Target, a cytochrome c domain-containing protein from Acidobacteriota: MMKKSNRIAKLAVAAALLGLAALPVRAQSAGESLYKTKCAACHGADGKGETAIGKANKLQDLGSADVQKQSDTQLTEIITNGKNKMPAYGKSMKPEQIKDLVVYVRALSKK

Starting nanobody: QVQLQESGGGLVQAGGSLRLSCAASGNISSLMTAGWYRQAPGKERELVAGIIGERLTYYADSVKGRFTISRDNAKNTVYLQMNSLKPEDTAVYYCAVGRDAGVLSPEDYDYWGQGTQVTVSS

Folding the sequences together gives this model.
């Protein structure tokens, strides 16, 4: 309870000072949140695949040219259906969630 | 709610093999992660092997090449095939399953088995 009050007060002060403040609570996209929860244990927070699991299974750098040259449709199909060792997410995620993940994977190229 | 029961432990001579099974009382097909941990007397519980989905695996260096983790979602069972066993493999072996893709920490797992003793004699 007290932590919620402190966050609300800080946001209110920031909004008042800026007068125009966007809601900073939206700094994380839906795709980023899904990625951290469902993907980062294997692919890493930066997408490089340098986690213990990623190295053991020789995962590609998601920000690499080889991954990024694939179309949105190809990336969507990989997430939906799985590929090789990667599990399929199509039964546990809605299409909009997978679209949000593809958008986030594109952002990893600019790290 | 999922309950896990390990079986297949026992006494085996060095160089021998055992296959551990972990039977689940509930449907584990929606659980992303399964793992095997072990705890030797006087030591902390350590990860032996993990599997994410059906094919993405991780092994501790001490068991790599000798142990194989697998799962059969139709049978609600997780397996650990242990070959070329050594006295150092003596421990209580626990299976665990989790909802999310983390495998490296005990906190990644939502359900734990009771453990099965594996004893490897020289």
């Amino acid at each position: 309870m007290m932590k919620k009050s402190n966050r609300i007060a800080k946001l209110a002060v920031a909004a008042a000072l800026l007068g125009l403040a966007a809601l900073p609570v939206r700094a994380q996209s839906a795709g980023e949140s899904l990625y951290k929860t469902k993907c980062a244990a294997c692919h890493g927070a930066d997408g490089k695949g340098e986690t213990a699991i990623g190295k053991a299974n020789k995962l590609q750098d998601l920000g690499s040219a080889d991954v990024q040259k694939q179309s949105d449709t190809q990336l969507t199909e990989i997430i939906t259906n799985g590929k090789n060792k990667m599990p399929a997410y199509g039964k546990s995620m809605k299409p909009e969630q997978i679209k949000d993940l593809v958008v986030y994977v594109r952002a990893l190229s600019k790290k | 709610q999922v309950q896990l029961q390990e079986s297949g432990g026992g006494l085996v001579q060095a160089g021998g093999s055992l296959r551990l099974s972990c039977a689940a009382s509930g449907n584990i097909s929606s659980l992303m992660t399964a793992g095997w941990y072990r705890q030797a007397p006087g030591k902390e519980r350590e990860l032996v092997a993990g599997i994410i989905g059906e094919r993405l695996t991780y092994y501790a260096d001490s068991v790599k090449g000798r142990f194989t983790i697998s799962r059969d979602n139709a049978k609600n069972t997780v397996y650990l095939q242990m070959n070329s066993l050594k006295p150092e493999d003596t421990a209580v072996y626990y299976c665990a399953v989790g909802r999310d893709a983390g495998v490296l920490s005990p906190e990644d797992y939502d359900y734990w088995g009771q453990g099965t003793q594996v004893t490897v004699s020289s």

The site combined the target's helical residues T37, K38, A41, C42, A52, I53, A56 and N57 with its loop residues L59, N84, K85, M86, P87 and Y89. Numbering is sequential along each chain, with no antibody scheme applied. Every structure and outcome here was computed, and none was measured.

At the start, the nanobody's M32 in CDR1 lay against target P87 and Y89. CDR2 reached target C42, A52, I53, N57 and K85, while CDR3 met target K38 and I53. Edits always refer to the nanobody, and each mutant was compared with the template, meaning the best design up to that point.

## Mutant 1

T57→Y and Y58→E in CDR2, with V103→L in CDR3, seemed to hurt predicted binding badly. In the template, T57 made a backbone hydrogen bond to target N57, Y58 covered target A52 and I53, and V103 also leaned on I53. The mutant could not be placed reliably, so the responsible edit was unclear.

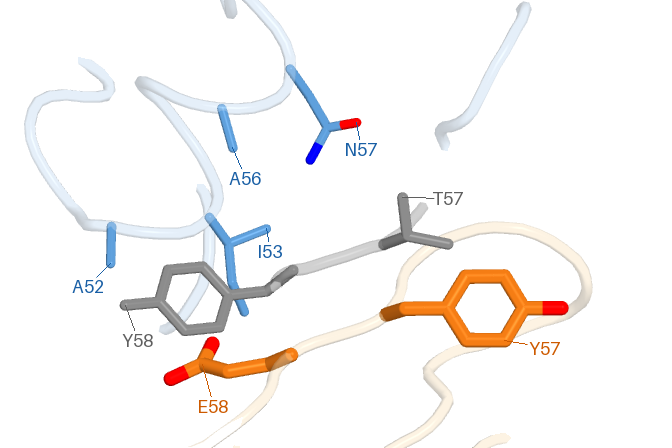
Y58→E and T57→Y near target A52, I53, A56 and N57, with old side chains in gray, new ones in orange and target residues in blue. Dashes in these pictures mark polar contacts in a single prediction; the text counts only contacts that most of the models share.

## Mutant 2

Upon L56→M in CDR2, the complex was predicted to form more readily. Leucine had touched target C42, N57 and K85. Methionine kept those neighbours and added target I53 and L59, probably because its longer, unbranched side chain could bend toward nonpolar surface beyond leucine's reach. This mutant became the template.

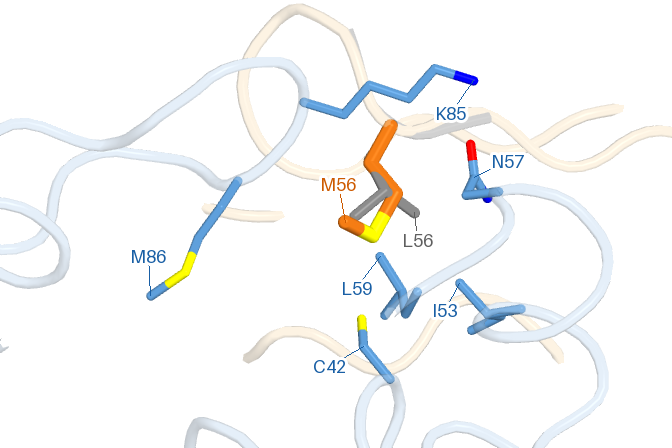
L56→M among target C42, I53, N57, L59, K85 and M86.

## Mutant 3

After R55→Y in CDR2 and D100→K in CDR3, the predicted affinity was much lower. Tyrosine still rested against target K85, as arginine had. However, K100 lost the aspartate's salt bridge to target K38 and found no lasting partner, and binder I52 came away from target I53. Putting a positive charge opposite a lysine was a plausible cause, though it was not tested alone.

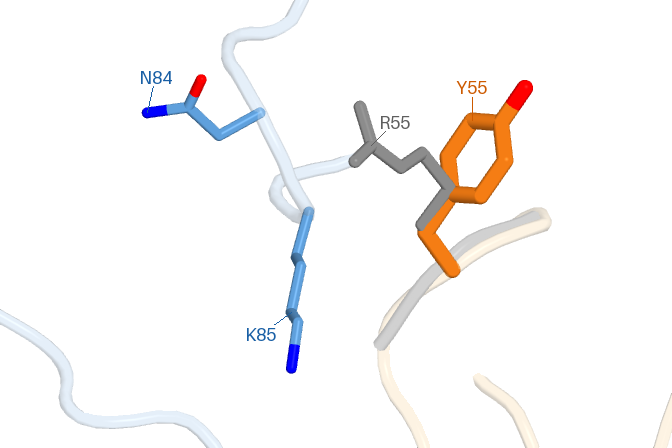
R55→Y beside target N84 and K85.

## Mutant 4

Due to R55→M and Y58→H in CDR2, plus L104→R in CDR3, the modelled interaction was severely undermined. The edits replaced a residue lying along target K85 and nonpolar contacts around target A52 and I53. No trustworthy arrangement emerged to show which loss mattered.

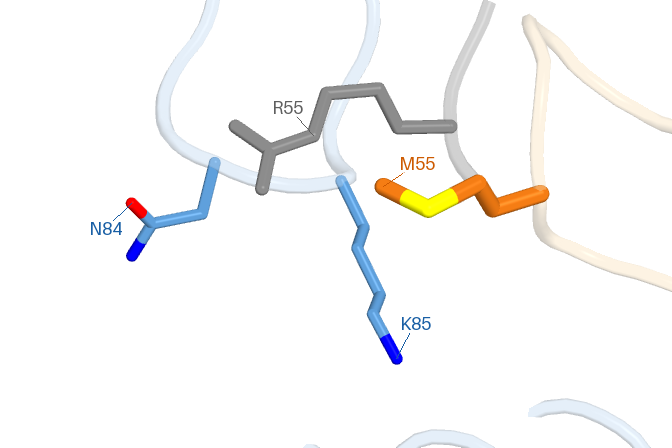
R55→M next to target N84 and K85.

## Mutant 5

D100→P and L104→Y, both in CDR3, appeared very harmful to predicted binding. The mutant's position on the target was uncertain. Proline could not have replaced the aspartate's charge pairing with target K38, and tyrosine was bulkier than the leucine beside target I53, so either might have contributed.

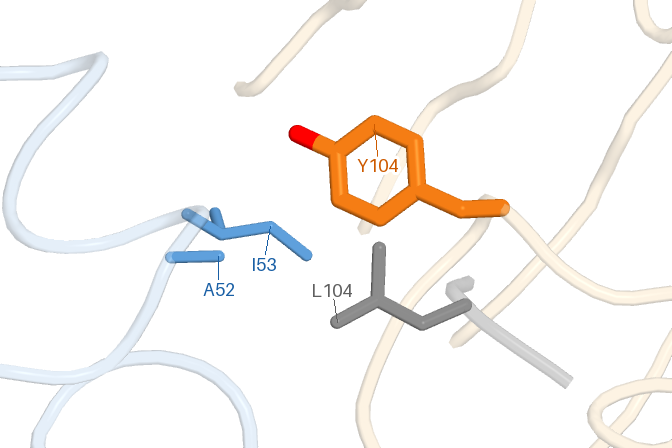
L104→Y near target A52 and I53.

## Mutant 6

With M32→L in CDR1 and D100→Y and A101→Q in CDR3, the complex was predicted to form far less readily. A101 had only skimmed the target, whereas glutamine pressed against target K38 and hydrogen-bonded to target Y89. Meanwhile, L32 kept target Y89 but lost P87, Y100 gave up the salt bridge without a replacement, and binder I52 left target I53. The new hydrogen bond apparently could not offset those losses.

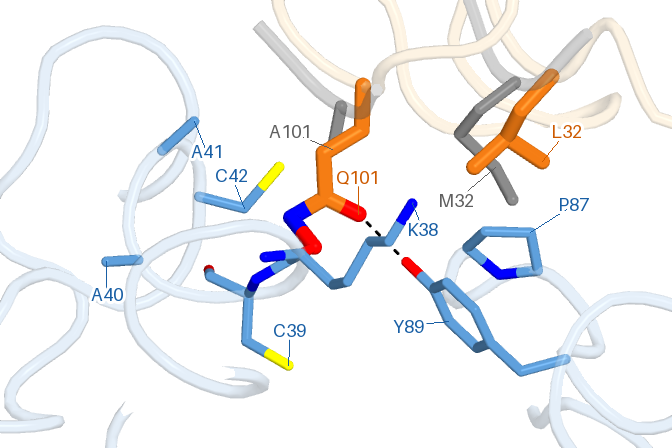
A101→Q and M32→L with target K38, A41, C42, P87 and Y89.

## Mutant 7

After L104→E in CDR3, the predicted affinity was lower. Leucine had sat against target I53, while glutamate only grazed target A52 and I53. The loss of that hydrophobic contact was the likely cost, since neither target side chain could pair with a carboxylate.

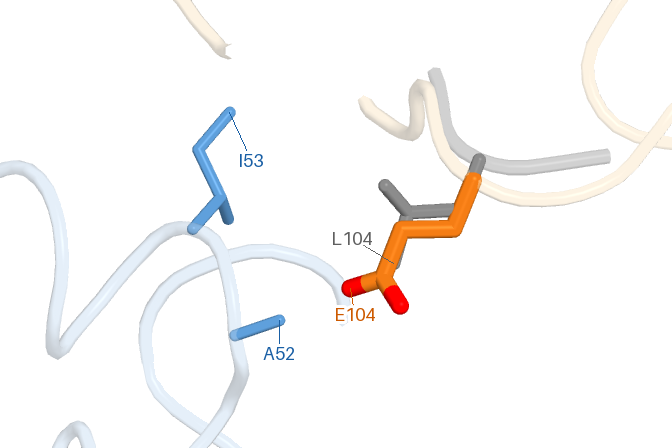
L104→E beside target A52 and I53.

## Mutant 8

M32→F in CDR1, together with M56→E and Y58→W in CDR2, greatly weakened the modelled interaction, and no dependable docking resulted. A charge at position 56 would have faced the nonpolar target I53 and L59 that methionine had reached. Larger rings might also have crowded target P87 and Y89 or A52 and I53, but these effects could not be separated.

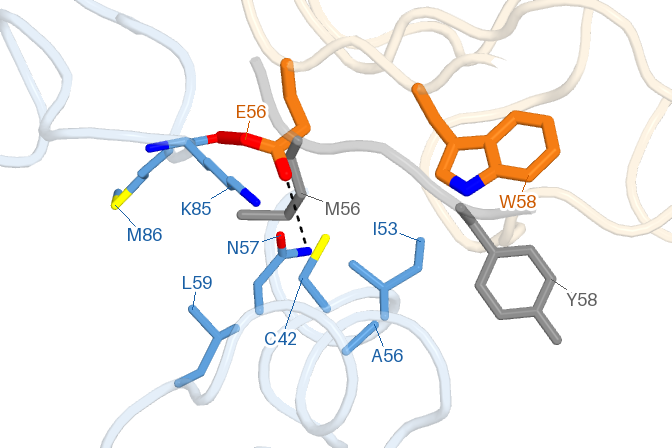
M56→E and Y58→W near target C42, I53, N57, L59 and K85.

## Mutant 9

A101→P and L104→E in CDR3 seemed to help predicted binding. Alanine had brushed target K38, A41, C42 and Y89, while proline settled firmly against K38. E104 again gave up leucine's hold on target I53, and binder M56 lost target C42.

Because L104→E alone had been unfavorable on the same template, the gain pointed to proline. Its ring may have stiffened CDR3 next to the D100 salt bridge while meeting the lysine's hydrocarbon stem. Both edits went into the template.

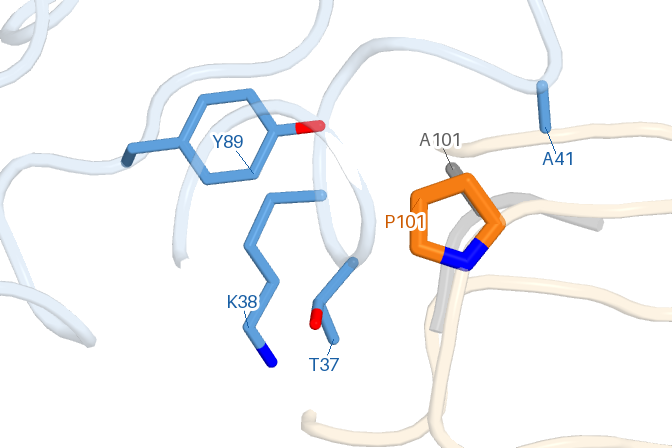
A101→P with target T37, K38, A41 and Y89.

## Mutant 10

Upon S29→F in CDR1, M56→L in CDR2 and E104→D in CDR3, the complex was expected to form much less readily. Position 29 made no lasting contact either way. Leucine kept target I53, N57 and K85 but lost L59, consistent with the earlier preference for methionine. The shorter D104 skimmed only target A52, and binder Y58 slipped off target I53, so the damage may have been shared.

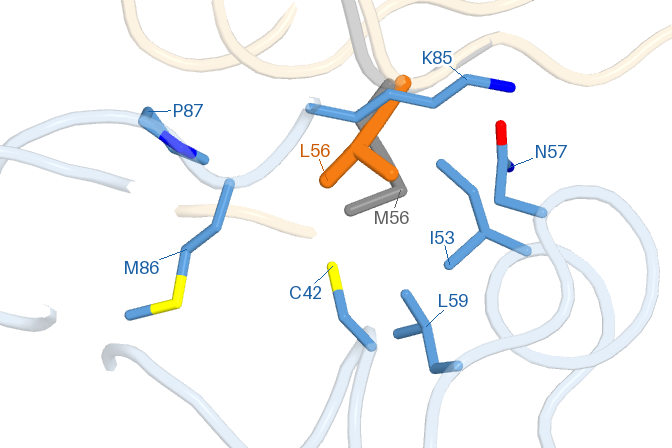
M56→L among target C42, I53, N57, L59 and K85.

## Mutant 11

After Y58→R in CDR2, with S105→R and E107→S in CDR3, the predicted affinity was higher. Arginine covered target A52 and I53 as tyrosine had, presumably using its hydrocarbon stem. Positions 105 and 107 had no persistent target contact before or after, while binder D100 gained target T37.

The edits made the nanobody more positive and may have shifted CDR3, but the contacts did not single out a cause. All three were carried into the template.

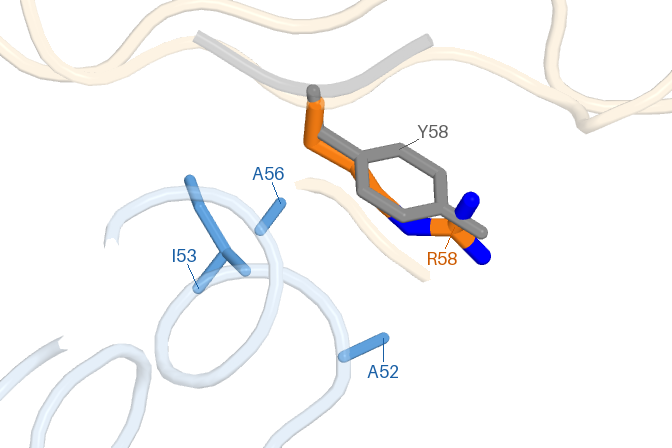
Y58→R against target A52, I53 and A56.

## Mutant 12

Due to G53→N and R55→L in CDR2, the computed interaction was strongly undermined. Asparagine made fuller contact with target P87 than glycine had. Leucine stayed against target K85 but could not make the hydrogen bond that the template's R55 gave to the backbone of target N84. Binder I52 also lost target C42, and binder M56 traded target L59 for C42, suggesting that the loop had shifted.

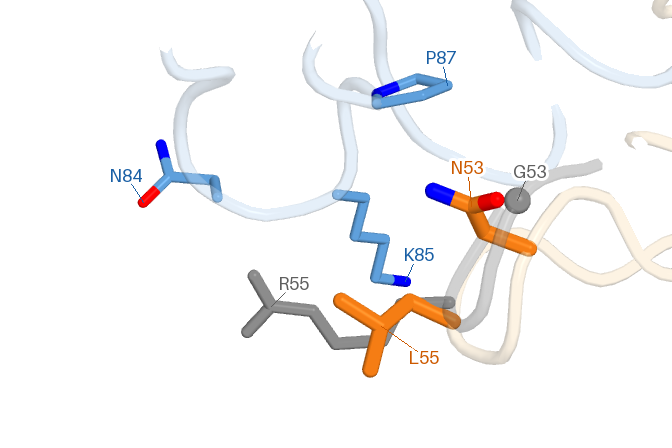
R55→L and G53→N near target N84, K85 and P87.

## Mutant 13

P101→I in CDR3 seemed to hurt predicted binding greatly. Isoleucine kept target K38 and added A41, yet binder D100 lost both its salt bridge to K38 and its contact with target T37. Binder I52 left target C42 as well. The branched side chain, or the loss of proline's backbone constraint, probably displaced neighbours worth more than the added contact.

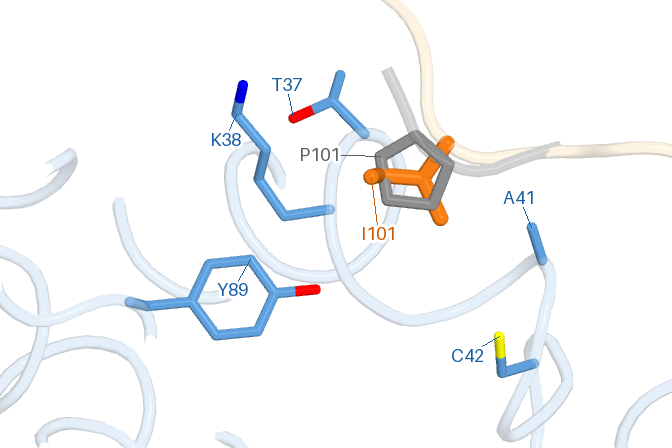
P101→I with target T37, K38, A41, C42 and Y89.

## Mutant 14

Upon R55→T in CDR2, the complex was predicted to form less readily. Threonine still touched target K85, and binder M56 regained target C42, but the hydrogen bond to the backbone of target N84 disappeared. As a lone edit, this suggested that arginine's long reach and hydrogen-bonding tip mattered beyond simple contact with K85.

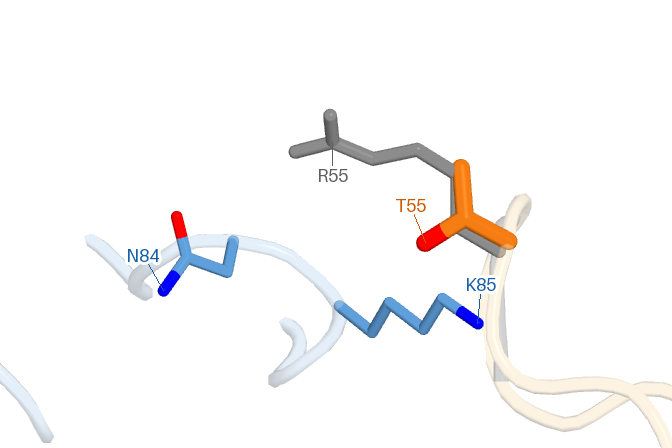
R55→T beside target N84 and K85.

## Mutant 15

After I52→R and R55→L in CDR2, plus G102→Y in CDR3, the predicted affinity was far lower, and the binding geometry was unresolved. I52 had nestled against target C42 and I53, a setting that probably suited a charge poorly. Leucine again removed the donor to target N84, and tyrosine added bulk where glycine had just grazed target A41.

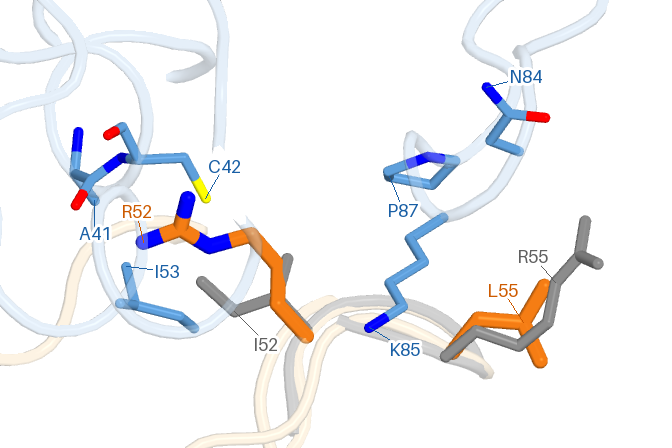
I52→R and R55→L laid onto the template's pose, near target C42, I53, N84 and K85.

## Mutant 16

With G53→V in CDR2 and P101→Y and V103→I in CDR3, the modelled interaction was much weaker. Each edit enlarged a side chain, facing target P87, K38 and I53 respectively. Crowding was a reasonable guess, but the model gave no reliable placement to check it against.

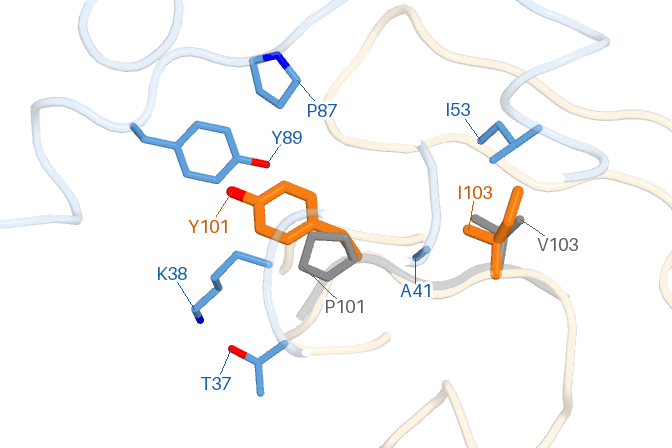
P101→Y and V103→I near target K38, A41, I53 and Y89.

## Mutant 17

M32→Y in CDR1 and E104→V in CDR3 looked very damaging to predicted binding, and the nanobody found no convincing position. Valine restored nonpolar character near target A52 and I53, which glutamate had only skimmed. A rigid tyrosine may have fitted target P87 and Y89 less well than flexible methionine, although neither edit was isolated.

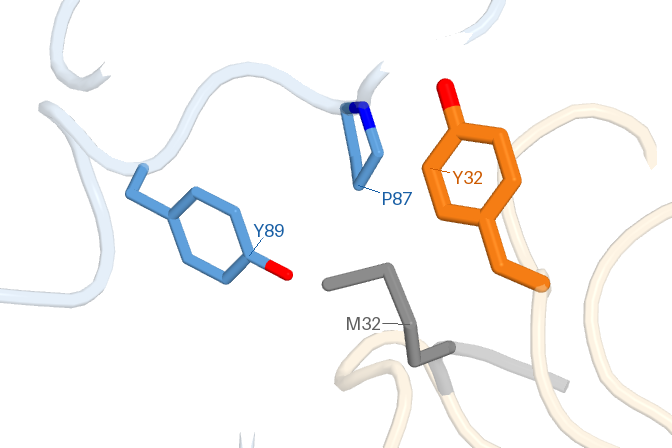
M32→Y beside target P87 and Y89.

## Mutant 18

Upon I52→D and R55→N in CDR2, the complex was predicted to form far less readily, with no credible pose. Aspartate replaced the hydrophobic partner of target C42 and I53 with a charge. Asparagine could donate hydrogen bonds but was probably too short to reach target N84 as arginine had.

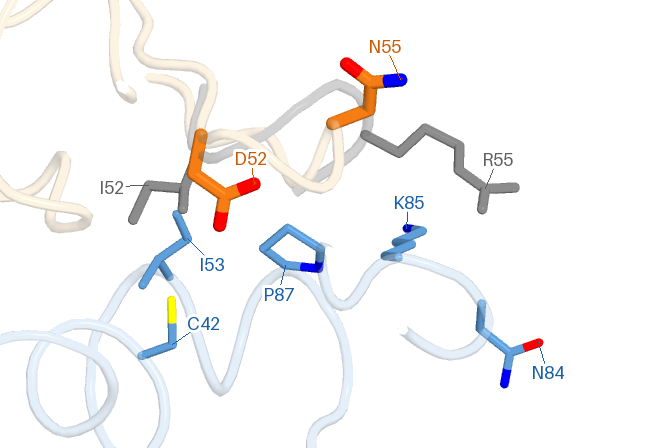
I52→D and R55→N overlaid on the template's pose, with target C42, I53, N84 and K85.

## Mutant 19

After R55→W and T57→Q in CDR2, with P101→L in CDR3, the predicted affinity was much lower. The template had used these positions to hydrogen-bond to target N84 and N57 and to lean on target K38. The mutant could not be docked with confidence, though losing R55 or P101 had already been unfavorable in single edits.

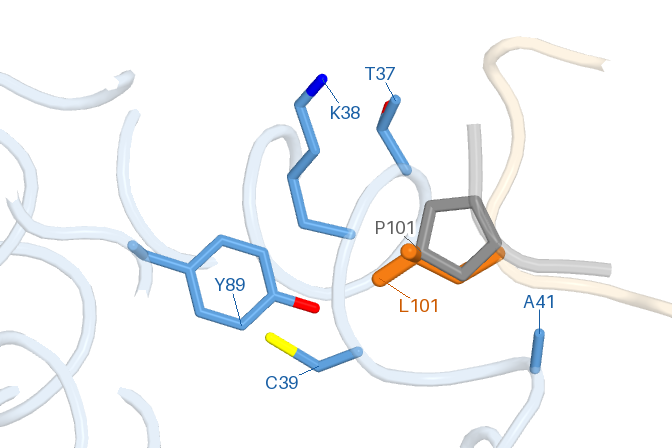
P101→L superimposed on the template's pose, near target T37, K38, A41 and Y89.

## The resulting design

The best design overall was mutant 11: QVQLQESGGGLVQAGGSLRLSCAASGNISSLMTAGWYRQAPGKERELVAGIIGERMTRYADSVKGRFTISRDNAKNTVYLQMNSLKPEDTAVYYCAVGRDPGVERPSDYDYWGQGTQVTVSS

It carried L56→M, Y58→R, A101→P, L104→E, S105→R and E107→S. Its predicted binding was far better than the starting nanobody's, and its interface was modelled with confidence.

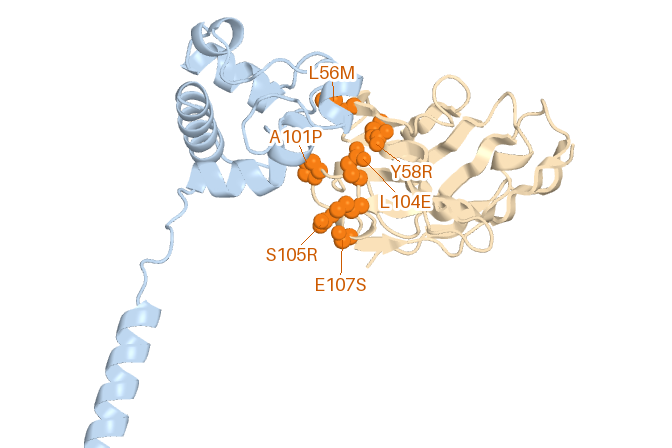
The whole final complex, with the target in pale blue, the nanobody in pale orange and side chains that differ from the start as orange spheres.

## What this target wanted

The predictions favored nonpolar coverage around target I53, supplied by the binder's I52, M56 and V103 and probably the stem of R58. Flexible methionine at 56 did better than leucine and reached target L59. Binder M32 covered target P87 and Y89, though it was never changed alone.

They also favored keeping the binder's polar anchors: long, hydrogen-bonding R55 for the backbone of target N84, the T57 backbone bond to target N57, and acidic D100 for target K38. Proline at 101 beat alanine and isoleucine, plausibly by holding CDR3 in shape. E104 was carried along despite being unfavorable alone, and the separate value of R58, R105 and S107 remained unknown.

The changes to avoid were removing the charge partner of target K38, shortening binder R55 and replacing P101 with a bulkier residue. Charges at binder 52 or 56, and larger side chains at 32, 53 or 102, also looked risky, though they appeared only in combinations. Added contacts did not pay off in the predictions when they came with the loss of an existing anchor.